# Side-chain replacements in a nanobody against a MerR family regulator

The target was a MerR family transcriptional regulator from Cytophagales, or possibly one domain of it: MQTTHLISVREFCLYHHVEITFVETLADNGLIETTIVEQITYVQPEQLGRLEKLVRLHQDLAIHADDLDVVSDLLDRVEDLQQQLSQLQNRLIFYESSTN

The starting binder was a nanobody (VHH): EVQLVESGGGLVQPGRSLTLSCAASGFTDDDLLLTWYRQAPGKQRELVAFIAKEKTFYADSVKGRFTISRDNAKNSIYLQMNSLRPEDTALYYCAAIDLTGSPGGNLDVYWGQGTQVTVSS

The site was largely helical. Target residues L57, L61, I63, V70, V71, L74, L75 and V78 formed a nonpolar surface, accompanied by the charged K53, R56, D67, D73 and R77. The binder met it with all three complementarity-determining regions (CDRs) and framework residues Y37, L47 and W111. Numbering runs sequentially along each chain and follows no antibody scheme.

All structures and binding outcomes described here were computed, and none was measured. Each mutant was compared with the parent sequence, meaning the best design up to that point.

## CDR3 and the nonpolar surface

The first mutant changed T to L at position 100 of CDR3, where the threonine had rested against target V78. Predicted affinity was essentially unchanged, and the replacement was not kept. Leucine reached target Q82 as well as V78, but the extra contact apparently added little.

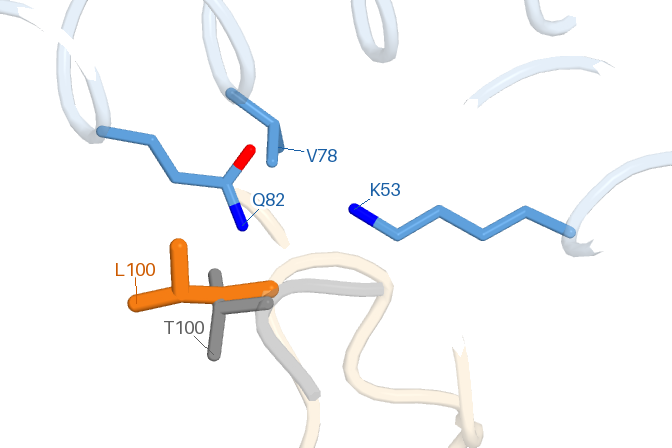
T to L at position 100, with the old side chain in gray, the new one in orange, and target K53, V78 and Q82 in blue. The close-ups each come from a single predicted structure, whose polar contacts are dashed; the text counts only contacts that most of the models share.

In the same loop, I to V at position 97 shortened a side chain that lay against target L61. The mutant ranked level with the parent sequence, so I97 stayed. Valine still touched L61, which suggested that either branched hydrophobic residue could serve.

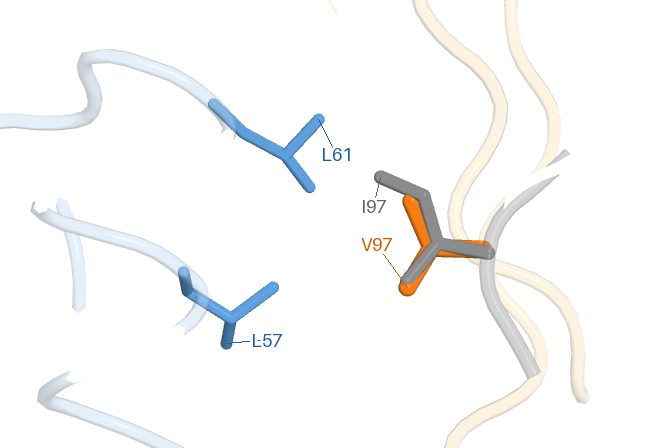
I to V at position 97, beside target L57 and L61.

F to R at position 50 replaced a CDR2 ring that covered target I63, V70 and V71. This mutant ranked far lower and was discarded. No reliable bound arrangement was predicted, probably because a charged group was a poor substitute for a ring on this nonpolar patch.

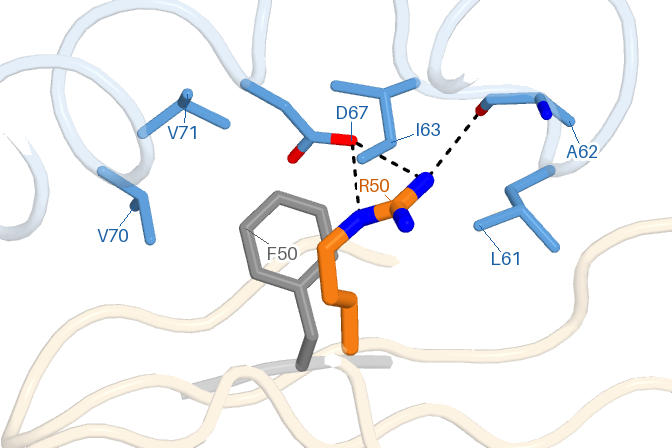
F to R at position 50, with target residues including I63, V70 and V71.

Binder L99 in CDR3 nestled against target L57, L74 and L75 and made a backbone hydrogen bond with target K53. With L to E at position 99, predicted affinity decreased sharply, and leucine was retained. The mutant could not be placed on the target with confidence, plausibly because burying a carboxylate among leucines is costly.

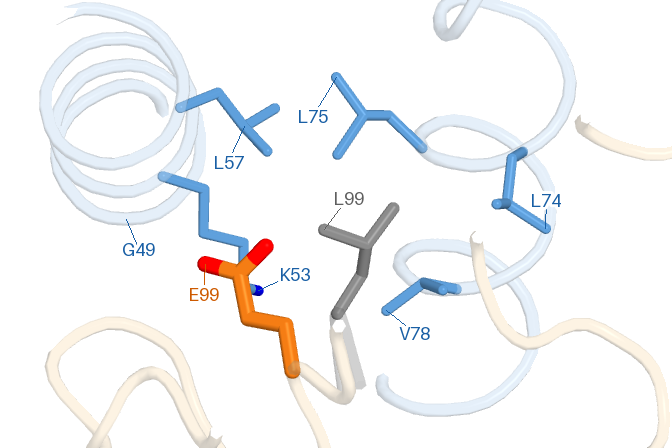
L to E at position 99, laid onto the pose of the parent sequence, near target K53, L57, L74 and L75.

## CDR1 beside target R77

D to N at position 31 removed the charge from a CDR1 residue that formed a salt bridge with target R77. The mutant performed about equally in silico and was not adopted. Asparagine only grazed target L74, R77, V78 and L81, so the lost salt bridge seemed to have been worth little.

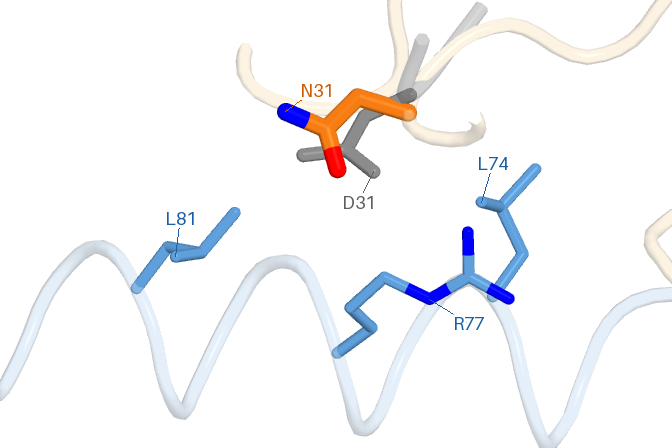
D to N at position 31, near target L74, R77 and L81.

D to L at position 31 exchanged the same partner of target R77 for a hydrophobic residue. This mutant ranked higher and became the parent sequence. Leucine lay against target R77, V78 and L81, and binder K53 no longer sat near the like charge of R77. Since removing the charge at position 31 had been neutral, the added nonpolar contact was the likely benefit.

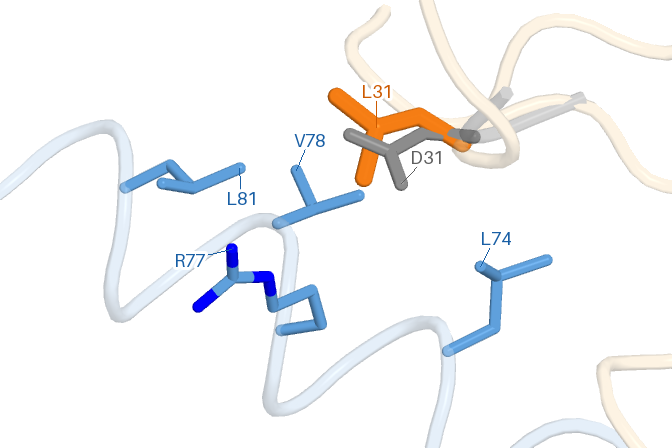
D to L at position 31, near target L74, R77, V78 and L81.

## The loops around target V70 and L74

The next mutant combined K to R at position 55 in CDR2 with L to F at position 99. The lysine had touched target V70 and formed salt bridges with D69 and D73, while the leucine occupied the target's leucine cluster. Predicted affinity held steady, and neither replacement was kept. R55 retained target D69 and V70 and hydrogen bonded to S72, while F99 added target V71 but lost the backbone hydrogen bond. A larger hydrophobic residue thus appeared tolerable at 99, at least in this pairing.

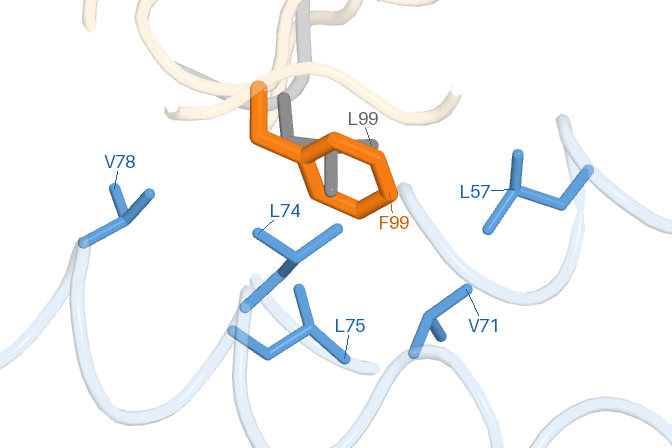
L to F at position 99, among target L57, V71, L74, L75 and V78.

L to S at position 99 put a small polar residue where leucine had met target L57, L74 and L75. The mutant was expected to be a much weaker binder and was dropped. It yielded no dependable complex. Serine is uncharged, so losing hydrophobic bulk seemed sufficient to do the damage.

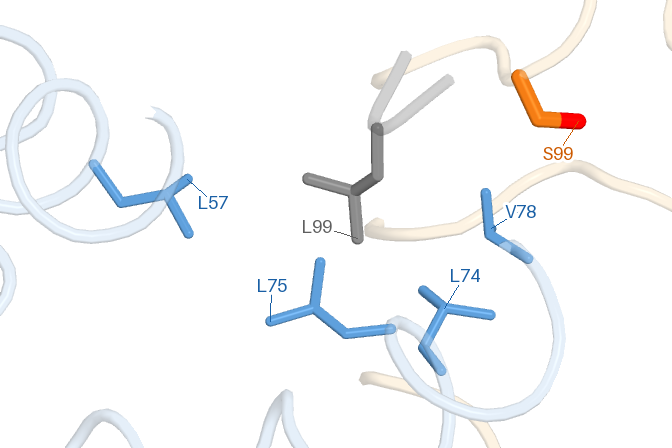
L to S at position 99, laid onto the pose of the parent sequence, with target L57, L74, L75 and V78.

L to I at position 32 in CDR1 was paired with T to L at position 56 in CDR2. The original residues only brushed target L74 and V70, respectively. The ranking scarcely moved, leaving the parent sequence in place. Both new side chains remained peripheral, which probably explained the tolerance.

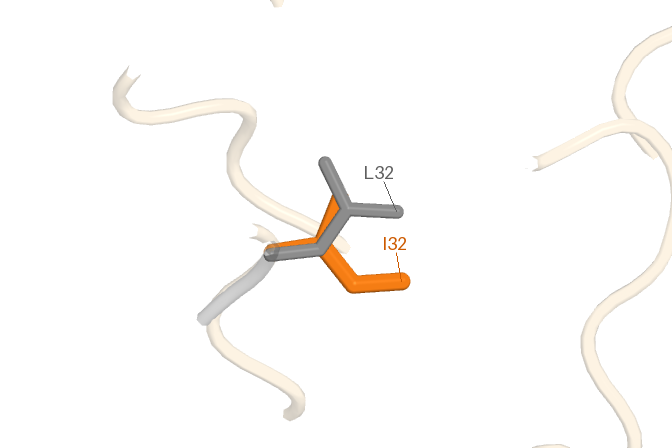
L to I at position 32, with no target residue close enough to be drawn.

Two CDR2 replacements came together, K to D at position 53 and F to W at position 57. The lysine had made glancing contact with target D73, and the phenylalanine had leaned on target D67. The mutant outperformed the parent sequence in silico, and both replacements were carried forward. D53 touched target L74 and formed a salt bridge with R77, while W57 added a hydrogen bond to target D67. Charge complementarity and the indole's hydrogen bond donor were both plausible causes, but their shares could not be separated.

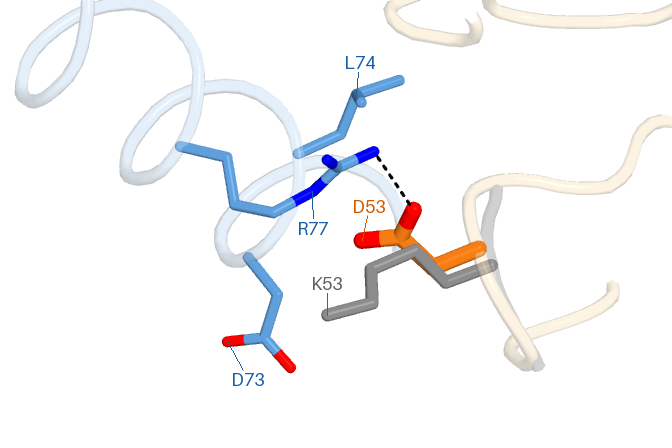
K to D at binder position 53, with target D73, L74 and R77.

A to M at position 52 in CDR2 accompanied G to A at position 105 in CDR3. The original alanine fitted against target V70, V71 and L74, whereas the glycine hardly reached target R56. Predicted affinity decreased, and the pair was rejected. M52 kept only L74, binder D53 lost its contact with that residue, and A105 stayed marginal. Crowding by methionine was a reasonable inference, although the loss of a flexible glycine could also have mattered.

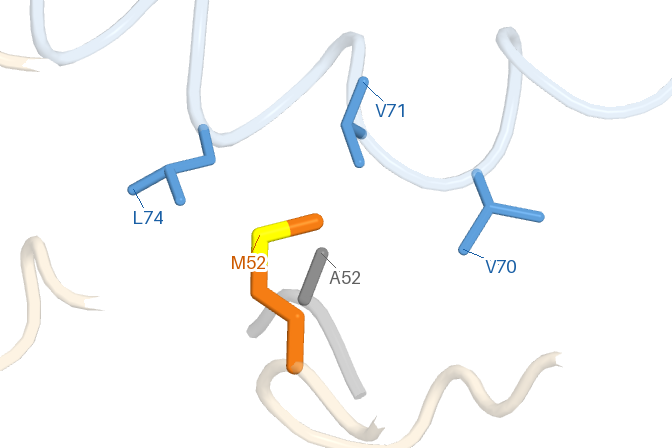
A to M at position 52, facing target V70, V71 and L74.

E to T at position 54 altered a CDR2 residue with no persistent partner on the target. The mutant ranked alongside the parent sequence and was set aside. Threonine found no lasting partner either, consistent with a position outside the interface.

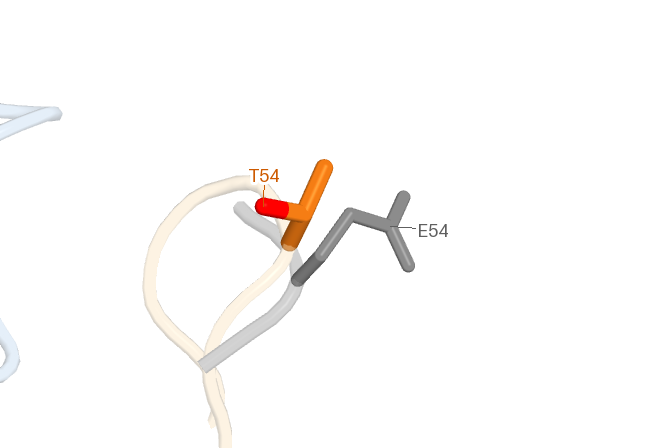
E to T at position 54, with no target residue near enough to show.

F to W at position 50 was combined with W to Y at position 57. In the parent sequence, F50 touched target I63 and V70, and W57 hydrogen bonded to target D67. The mutant underperformed by a wide margin in silico and was not kept. W50 contacted target I63, V70 and V71, but binder A52 lost V70 and V71, and Y57 touched D67 without the hydrogen bond. Excess bulk at 50, the missing bond or both may have been responsible.

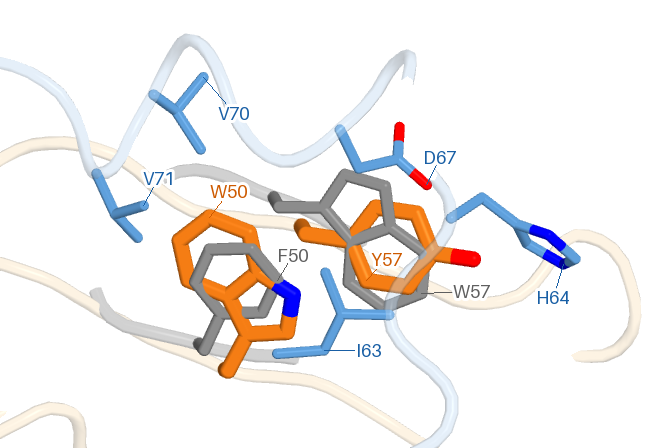
F to W at position 50 and W to Y at position 57, with target I63, H64, D67, V70 and V71.

T to L at position 56 was then tested alone, at a residue that still only skimmed target V70. Predicted affinity stayed about the same, and threonine remained. Leucine made equally slight contact, so its larger nonpolar surface apparently went unused.

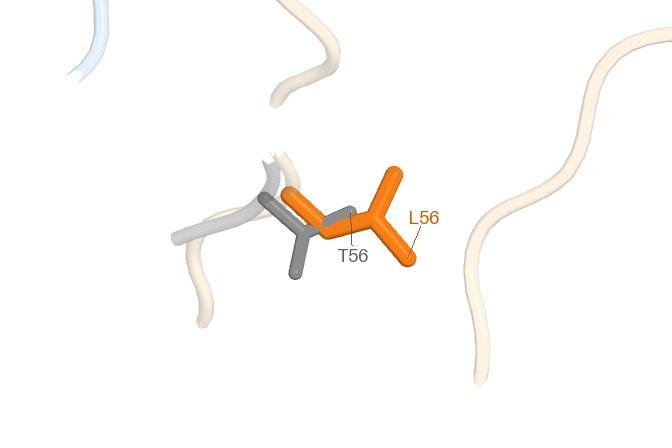
T to L at position 56, with no target residue within drawing distance.

## The target surface from K53 to R77 and Q82

D to N at position 53 was joined by L to D at position 99. The parent's aspartate had paired with target R77 and touched L74, and its leucine had sat against target L57, L74 and L75. This mutant ranked far lower and was discarded. N53 held R77 by a hydrogen bond only, while D99 left the leucines for target V78 and a salt bridge with target K53. The new ion pair apparently could not offset the losses, though neither replacement could be blamed alone.

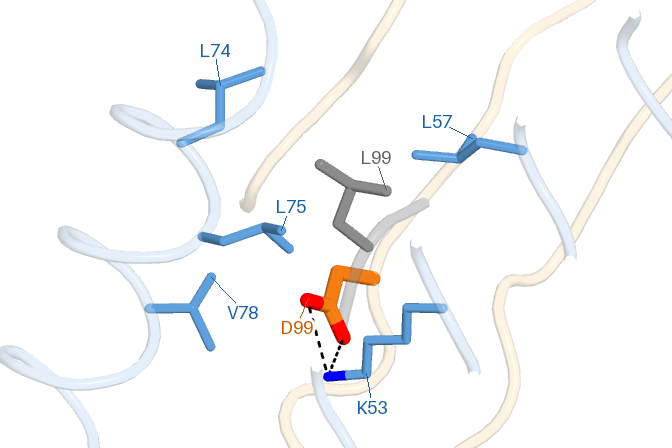
L to D at position 99, with target K53, L57, L74, L75 and V78.

T to S at position 100 removed a methyl group from a residue resting on target V78. The mutant was expected to bind about as well as the parent sequence, which was retained. Serine lightly touched target V78 and Q82. Together with the earlier leucine, this suggested that side-chain size mattered little here.

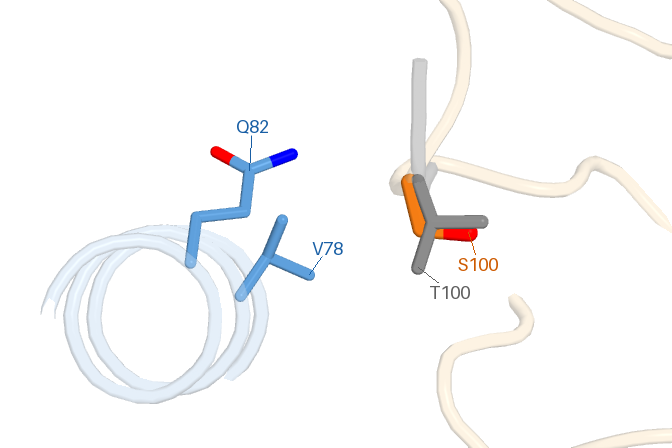
T to S at position 100, beside target V78 and Q82.

L to N at position 99 came with G to Q at position 105, altering both the partner of the target's leucine cluster and a glycine at the fringe of target R56. The mutant underperformed in silico and was not adopted. Both new residues hydrogen bonded to target Q82, Q105 through a backbone interaction. The leucine contacts vanished, and binder L31 lost target V78 and L81, suggesting a shifted pose in which polar bonds did not repay the lost packing.

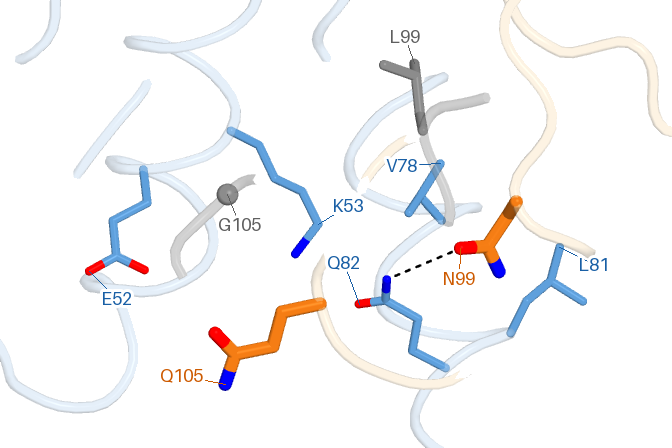
L to N at position 99 and G to Q at position 105, with the old binder laid onto the new pose near target K53, V78, L81 and Q82.

## The edge of CDR1

D to I at position 29 replaced an acidic CDR1 residue that had no stable contact with the target. Predicted affinity increased greatly, and the mutant became the parent sequence. Isoleucine had no stable contact either, so direct interactions did not explain the result. Elsewhere, binder F50 gained target V71, L99 gained target V78, and T100 made a backbone hydrogen bond with target K53. Binder D30, L31 and A52 lost contacts with target R77, V78 and V70, respectively. An indirect effect on loop shape or seating was possible.

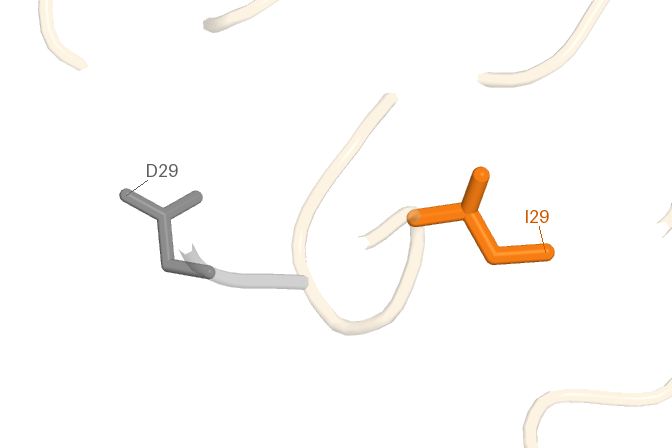
D to I at position 29, with the old binder laid onto the new pose and no target residue close enough to be drawn.

## The whole interface

The best design overall carried I29, L31, D53 and W57, had a confidently predicted interface, and ranked far higher than the start: EVQLVESGGGLVQPGRSLTLSCAASGFTIDLLLLTWYRQAPGKQRELVAFIADEKTWYADSVKGRFTISRDNAKNSIYLQMNSLRPEDTALYYCAAIDLTGSPGGNLDVYWGQGTQVTVSS

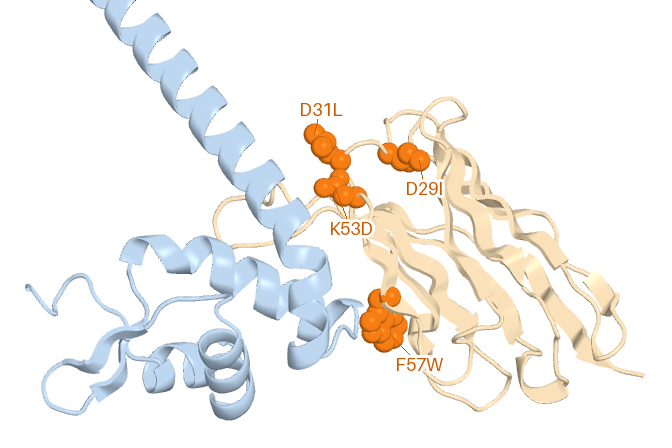
The whole final complex, with the target in pale blue, the binder in pale orange, and side chains that differ from the start as orange spheres.

The predictions favored a binder that covered the target's nonpolar surface with well-fitted hydrophobic residues. Central to this were a large nonpolar side chain at binder position 99, against target L57, L74 and L75, and phenylalanine at 50, against target I63, V70 and V71. Leucine at 31 extended the coverage to target L81, while binder Y37, I97, V109 and W111 surrounded target L61.

Around this core, the predictions favored the combination of aspartate at binder position 53, opposite target R77, and tryptophan at 57, opposite target D67. They also strongly preferred isoleucine to aspartate at 29, for reasons that remained unclear. Binder positions 32, 54, 56 and 100 were indifferent to the replacements tried.

The clearest things to avoid were charged or polar residues at 99 and arginine at 50. Extra bulk at 50 or 52 also looked unfavorable, although that evidence came only from paired replacements.